# Stepwise substitution of a nanobody against a Leptospira PilZ domain protein

The starting design is a 116-residue nanobody (VHH) that has no reliably predicted position on its target, a PilZ domain-containing protein from Leptospira. Every structure here is computed, and every verdict on binding comes from a prediction about the interface rather than a measurement.

Target sequence: MAPIQEKRKHVRVKPLENEPVEIHLMGTSLLDVLYASDISLGGVGIVAPNHFDEWDMNETVEILVALPGDLADFLAKGVIKQIGKKSKELGVYGVQFTAIGPKGKQDLQVYVNRMVRQGRVLN

Starting design: QLQLVESGGGLVQAGGSLRLSCTASGSLSYAGWFRQGPGKEREFVAYILWNKDSTYYADSVKGRFTISRDNAKNTLYLQMNSLKSEDTAVYYCAALTPSNPYRGVWGKGTRVTVSS

Modelled complex:
């Protein structure tokens, strides 16, 4: 039985390496494609080179989230809430969503549920 | 090195139409159109995921602009209908290359002026 509190923390899942979730940057004058380390209904961890662009804490971003397969891609807005190190060359930028279109939110839920069933849950 | 060349800009009356082209010197994976109006920051206009035939538009141009492609010519198009004075800008084509998936390559731009 899943506790009701789990909905408020949003389950985080890790994409499969052979089916990446692409993150396309849209909000400024940049055209860049990055990859998600993890994703939930509430946010996304984005892998990028260390010192990527001018990204800093509390900065707003506009992105296109491209889900794998036949699921819809969707525009989202978010705020950078975490900056972490992944390796010597790569960091992880935690983005909290502030807006997602309703069609994209439905397909994101489908994707997350699929990944949960494949044991791809993170904590 | 990937090169992008925009063409098709010019002067057009409000309510009119114009078609922009962007020819690439090599293969594309993701491509789009951006614009910079007088005294404004460069903004997203339209984007296409080359493999999925999926298209996306800024709210200000939805229903009026259409992005498309011709794979045989490595060419990206922007059909602009019902043009408004607010559409006056330099329009830039941008695309990703396989050799640098983190940064796009940009063209030099083509100027569009919409007169009232």
């Amino acid at each position: 039985m899943a506790p009701i509190q789990e909905k408020r923390k949003h389950v985080r899942v890790k994409p499969l390496e052979n089916e990446p979730v692409e993150i396309h940057l849209m909000g400024t004058s940049l055209l860049d494609v990055l990859y998600a380390s993890d994703i939930s209904l509430g946010g996304v961890g984005i892998v990028a080179p260390n010192h990527f662009d001018e990204w800093d804490m509390n900065e707003t971003v506009e992105i296109l989230v491209a889900l794998p397969g036949d699921l819809a891609d969707f525009l989202a807005k978010g705020v950078i809430k975490q900056i972490g190190k992944k390796s010597k060359e790569l960091g992880v930028y935690g983005v909290q969503f502030t807006a997602i279109g309703p069609k994209g939110k439905q397909d994101l839920q489908v994707y997350v549920n699929r990944m949960v069933r494949q044991g791809r849950v993170l904590n | 090195q990937l090169q992008l060349v925009e063409s098709g800009g010019g002067l057009v009356q409000a309510g009119g139409s114009l078609r922009l082209s962007c020819t690439a010197s090599g293969s594309l994976s993701y491509a789009g159109w951006f614009r910079q109006g007088p005294g404004k920051e460069r903004e997203f206009v339209a984007y296409i995921l080359w493999n999925k035939d999926s298209t996306y538009y800024a709210d200000s141009v939805k229903g009026r602009f259409t992005i498309s492609r011709d794979n045989a010519k490595n060419t990206l198009y922007l059909q602009m209908n019902s043009l408004k004075s607010e559409d006056t800008a330099v329009y830039y084509c941008a695309a990703l290359t396989p050799s640098n998936p983190y940064r796009g390559v940009w063209g030099k731009g083509t100027r569009v002026t919409v007169s009232s």

Residues are numbered sequentially along each chain, not by an antibody scheme. Each step alters the working design, the best one so far, and is judged against it.

## Step 1: L96→I

The substitution L96→I, near the start of the binder's CDR3 loop, is favored by the calculation and enters the working design. The nanobody now takes a defined position, with I96 resting against target L31, D32 and V33, where a loop runs into a strand. Isoleucine is as large as leucine but branches closer to the backbone, which may steady an extended conformation and fit the nonpolar side chains opposite.

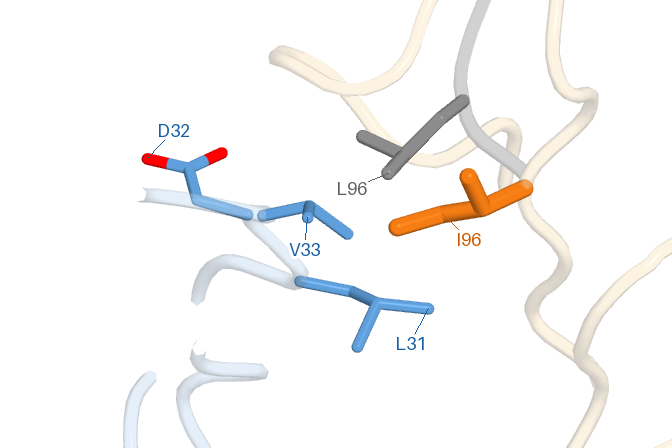
L96→I, with the old side chain in gray, the new one in orange and target L31, D32 and V33 in blue. Throughout, dashed lines are the polar contacts of just the one model drawn; only those that persist from model to model count as bonds in the text.

## Step 2: Y30→L

At the end of CDR1, Y30→L is strongly disfavored and is discarded. The tyrosine hydrogen-bonds to target E22 and lies against target H24, whereas the leucine variant cannot be placed with confidence. Leucine offers neither a hydroxyl nor a flat ring, so it may be a poor match for these polar neighbors.

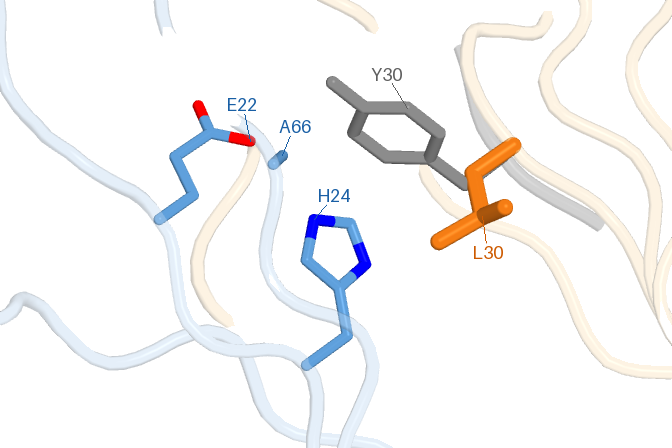
Y30→L, overlaid on the earlier design's pose, with target E22, H24 and A66.

## Step 3: Y47→N

The calculation strongly disfavors Y47→N, on the strand leading into CDR2. Binder Y47 hydrogen-bonds to target H24 and nestles among target H24, M26, L31 and L64. With asparagine, no dependable pose remains. An amide can form hydrogen bonds, but this one is probably too short and polar to cover that largely hydrophobic patch. Y47 stays.

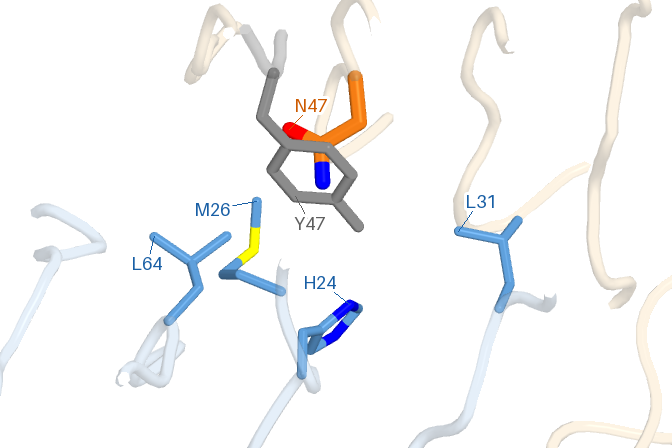
Y47→N beside target H24, M26, L31 and L64.

## Step 4: Y47→A

Trimming the same residue with Y47→A is also strongly disfavored. A methyl group cannot hydrogen-bond to target H24 and offers little surface to target M26, L31 and L64, and the predicted complex again becomes uncertain. This suggests that the trouble with asparagine goes beyond its polarity: the tyrosine itself contributes, and the working design keeps it.

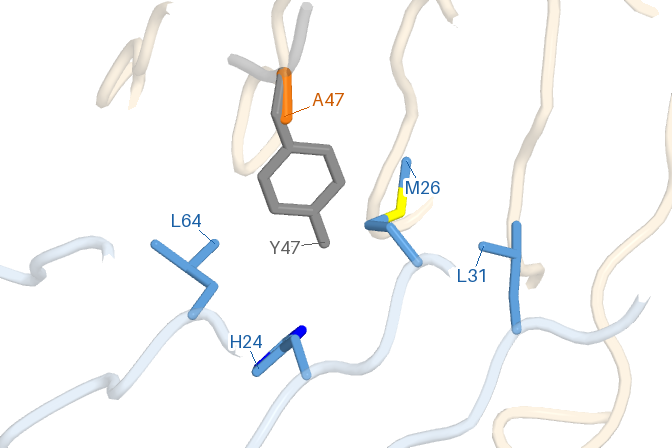
Y47→A beside target H24, M26, L31 and L64.

## Step 5: K52→N and Y102→W

Together, K52→N in CDR2 and Y102→W in CDR3 are disfavored, and neither is kept. In the working design, K52 forms a salt bridge with target D73, and Y102 lies against target L34 and Y35. The variant has no reliable placement. Either the lost charge or the bulkier indole ring could be responsible, and the pair does not separate them.

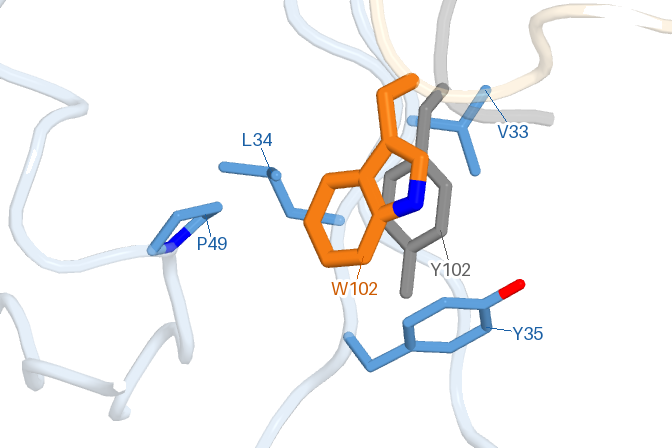
Y102→W with target V33, L34, Y35 and P49.

## Step 6: Y30→S

The calculation is essentially indifferent to Y30→S, so the working design retains tyrosine. Serine gives up the hydrogen bond to target E22 and only grazes target H24, which implies that these contacts matter little at this stage. Their loss alone therefore cannot explain step 2. More likely, the site tolerates a small polar group but not leucine's branched, nonpolar shape.

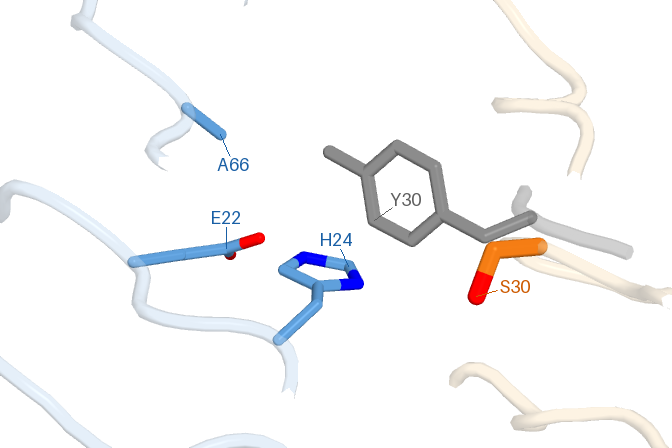
Y30→S with target E22, H24 and A66.

## Step 7: L49→R

In CDR2, L49→R is strongly favored by the calculation and is carried forward. Leucine touches target L64 and D73, presenting a hydrocarbon to an acidic residue. Arginine instead forms a salt bridge with D73.

The neighboring contacts change too. Binder K52 gives up its own salt bridge to target D73, while binder Y30 gains a hydrogen bond to it. The benefit probably comes from this reorganized network around the carboxylate, since one salt bridge has merely replaced another.

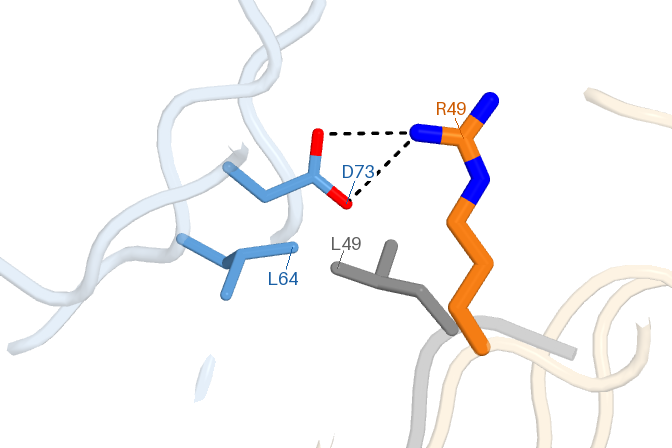
L49→R with target L64 and D73.

## Step 8: Y47→L

Tried on the new working design, Y47→L is strongly disfavored and is dropped. Leucine might seem suited to target M26, L31 and L64, yet the nanobody loses its defined pose. Hydrophobicity alone appears insufficient. Like asparagine and alanine, leucine lacks the ring and the far-reaching hydroxyl with which tyrosine covers the patch and bonds to target H24.

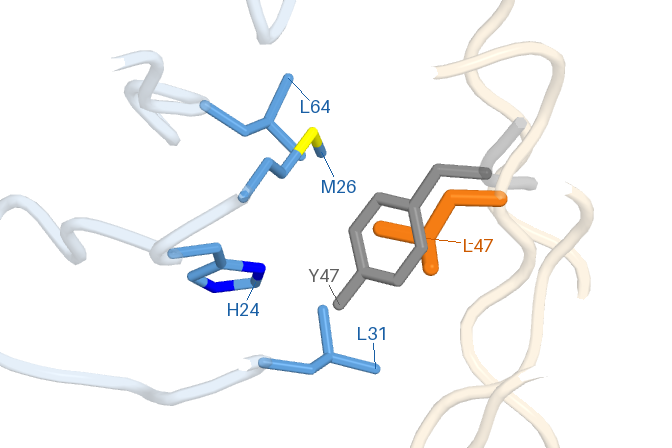
Y47→L among target H24, M26, L31 and L64.

## Step 9: D53→G and Y102→R

The calculation favors D53→G in CDR2 combined with Y102→R in CDR3, and both join the working design. Position 53 makes no lasting contact with the target before or after. At position 102, arginine preserves the tyrosine's backbone-to-backbone hydrogen bond with target V33 and its packing against target Y35, and adds a hydrogen bond to the V33 backbone.

Arginine's long stem and polar tip plausibly suit this strand edge. However, glycine could alter the CDR2 turn, and both substitutions make the binder more positive opposite a site with several acidic residues. Neither can be credited alone.

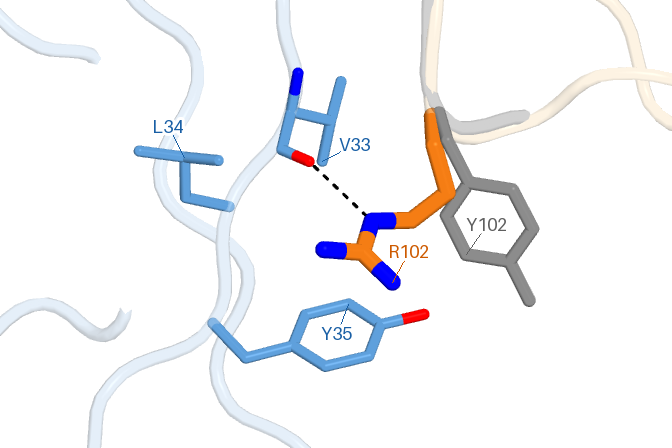
Y102→R alongside target V33, L34 and Y35.

## Step 10: Y30→T and G104→N

Pairing Y30→T with the CDR3 substitution G104→N is strongly disfavored, leaving the working design unchanged. Y30 contacts target H24, L64 and D73 and hydrogen-bonds to D73, but threonine meets target L31 instead. G104 pairs backbone to backbone with target L31, while asparagine lies against target L30 and L31 and hydrogen-bonds to the L31 backbone.

The whole nanobody shifts. Binder F34 gains contact with target S29 and L30, and binder R49 forms a salt bridge with target E22. Meanwhile, binder F44, Y56 and D59 lose their respective links to target L75, the D73 backbone and K77. The new contacts evidently do not make up for the old ones.

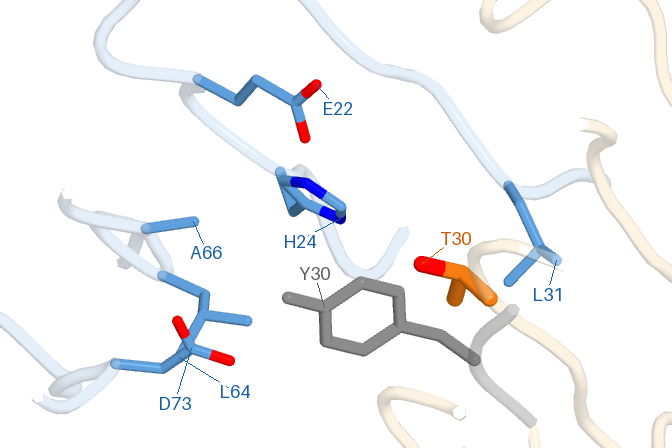
Y30→T with target E22, H24, L31, L64, A66 and D73.

## Step 11: G104→M

G104→M is disfavored by the calculation and is not adopted. Glycine's backbone pairing with target L31 gives way to a backbone hydrogen bond and packing with target D32. Elsewhere, binder Y47 loses touch with target L31, and binder I96 with target L31 and V33. Making room for a side chain here seems to pry neighboring residues off the target.

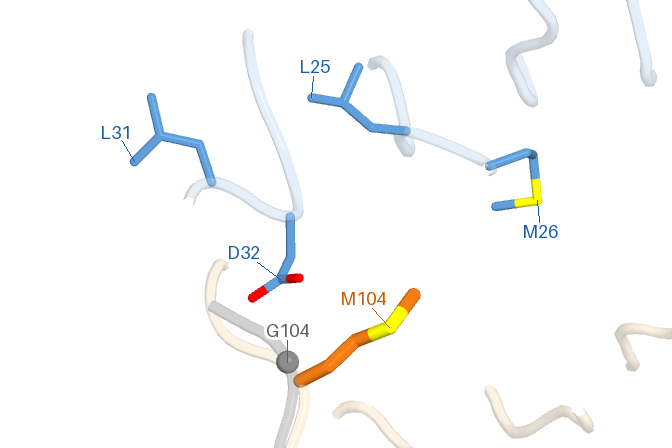
G104→M near target L25, M26, L31 and D32.

## Step 12: Y56→K and R102→W

The calculation strongly disfavors Y56→K together with R102→W, and both are discarded. Binder Y56, on the strand after the CDR2 loop, covers target L64, D73 and L75 and hydrogen-bonds to the D73 backbone. Binder R102 engages target V33 and Y35. With both replaced, the model finds no trustworthy arrangement. Lysine is probably a poor stand-in for a ring lying against leucines. Tryptophan at 102 has now appeared in two disfavored pairs, which is suggestive but does not isolate its effect.

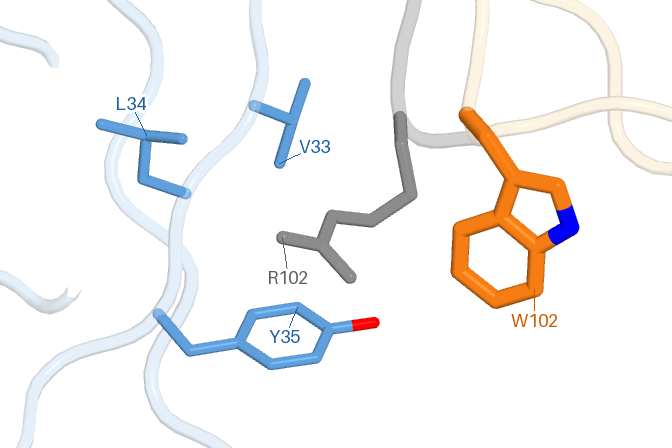
R102→W, overlaid on the earlier design's pose, with target V33, L34 and Y35.

## Step 13: R49→Q and R102→K

R49→Q with R102→K is about neutral in the calculation, so both arginines remain. Glutamine replaces the salt bridge to target D73 with a hydrogen bond. Lysine gives up the hydrogen bonds to target V33 and the contact with Y35, but rests against target V33 and E22 and forms a salt bridge with E22.

Also lost are the salt bridge from binder R103 to target D32, and both the packing of binder Y47 and the backbone bond of binder G104 with target L31. The contacts do not fully explain why so much loss costs so little, although the new charge pair may compensate.

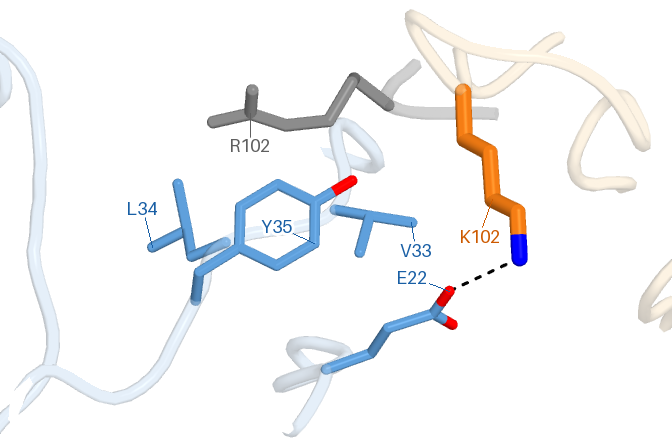
R102→K with target E22, V33, L34 and Y35.

## Step 14: G104→N

On its own, G104→N is disfavored, and glycine is retained. The backbone pairing with target L31 disappears, asparagine only brushes target D32, and binder W106 loses its contact with L31. As with methionine, a side chain appears to obstruct the close approach that glycine allows. The penalty is smaller than in step 10, suggesting that Y30→T adds to the damage there.

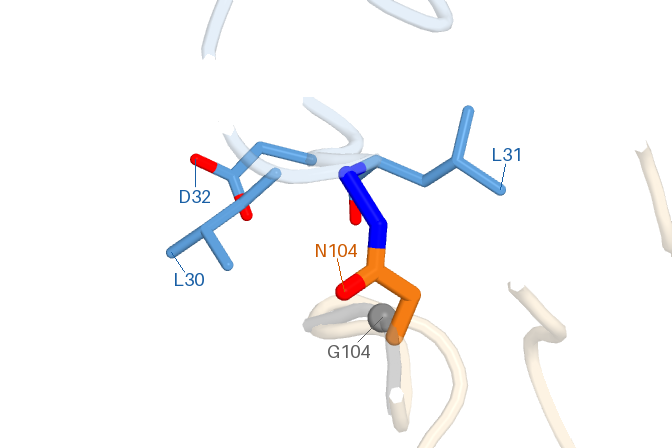
G104→N near target L30, L31 and D32.

## Step 15: Y47→F and Y56→F

Removing two hydroxyls through Y47→F and Y56→F is strongly disfavored by the calculation. The rings keep their hydrophobic partners: target M26, L31 and L64 for position 47, and target L64 and L75 for position 56. The hydrogen bonds to target H24 and the D73 backbone, however, are gone.

Binder Y30 also loses its hold on target D73, and binder R102 its backbone pairing with target V33. New hydrogen bonds from binder K52 to the backbone of target G69 and L71 do not offset this. At least one hydroxyl probably helps to align the interface, although the pair cannot show which. Both tyrosines stay.

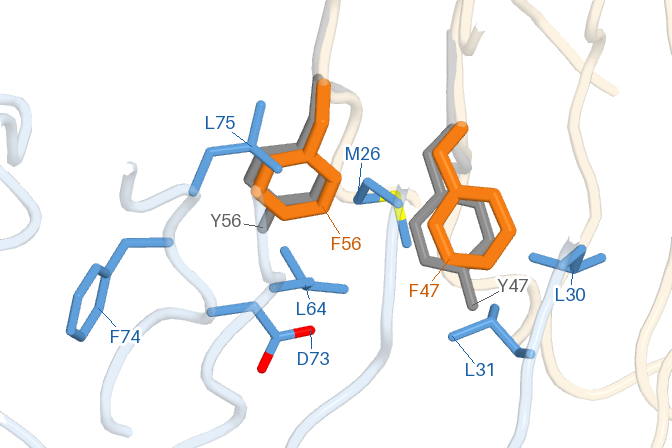
Y47→F and Y56→F with target M26, L30, L31, L64, D73, F74 and L75.

## Step 16: Y30→R

Y30→R is strongly disfavored and is set aside. Tyrosine fits against target H24, L64 and D73 and hydrogen-bonds to D73, whereas the arginine variant has no well-defined pose. A positive charge near an aspartate looks attractive, but binder R49 already pairs with it. A second long cation may crowd the site or repel the first.

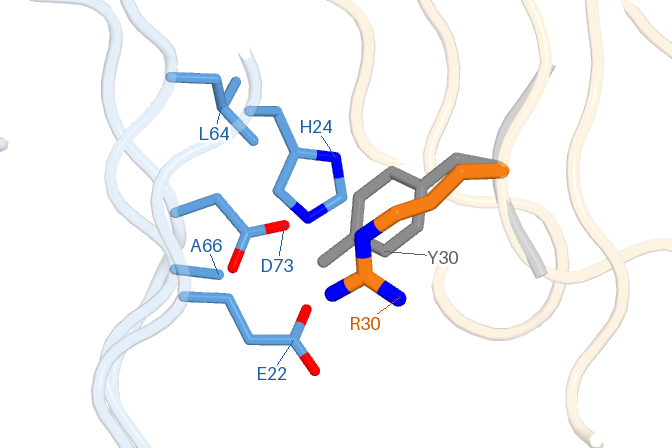
Y30→R, overlaid on the earlier design's pose, with target E22, H24, L64, A66 and D73.

## Step 17: Y56→T

The calculation strongly disfavors Y56→T, so the tyrosine is kept. Threonine still touches target L64 and L75 but no longer reaches target D73 or its backbone. The salt bridge from binder D59 to target K77 is also lost, while binder K52 gains a hydrogen bond to the backbone of target G69. In agreement with step 15, contact with the leucines seems insufficient without tyrosine's reach to a polar partner.

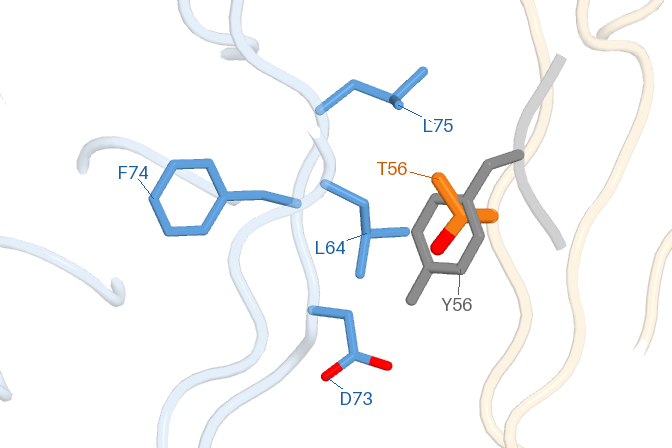
Y56→T with target L64, D73, F74 and L75.

## The resulting design: L49→R, D53→G, L96→I and Y102→R

The best design overall is the one reached in step 9. It is strongly favored by the calculation over the starting design, and its interface is predicted with confidence.

Final design: QLQLVESGGGLVQAGGSLRLSCTASGSLSYAGWFRQGPGKEREFVAYIRWNKGSTYYADSVKGRFTISRDNAKNTLYLQMNSLKSEDTAVYYCAAITPSNPRRGVWGKGTRVTVSS

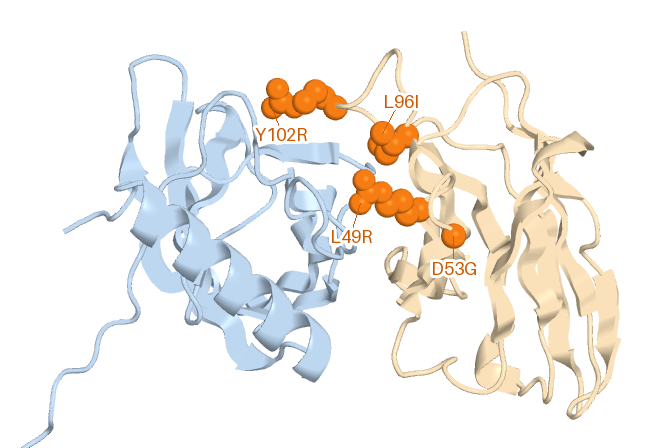
The final complex, with the target in pale blue, the binder in pale orange and side chains that differ from the start as orange spheres.

## What this target wants from a binder

The predictions favor aromatic cover for the hydrophobic surface formed by target M26, L31, L64 and L75, with hydrogen bonds at its rim. Binder Y47 and Y56 supply both, bonding to target H24 and the D73 backbone respectively. Binder F34, F44 and W106 extend the packing, and binder R42, D59 and R103 make polar links to target S29, K77 and D32, although none of these six is tested by substitution.

Target D73 is best served by a polar partner at binder position 49. Arginine is strongly favored over leucine, and glutamine is tolerated alongside R102→K. Binder Y30 supports this network, and its replacement by serine is neutral in the one test made before R49 arrives.

Along target L31 to Y35, the predictions favor a closely fitted CDR3, with isoleucine at 96, glycine at 104 and a long, basic side chain at 102. The evidence for position 102, like that for glycine at 53, comes only from paired substitutions.

For predicted binding, the changes to avoid are replacing Y47 or Y56, removing both their hydroxyls, placing leucine or arginine at 30, and adding a side chain at 104. Threonine at 30 and tryptophan at 102 are also suspect, although each is tried only in combination.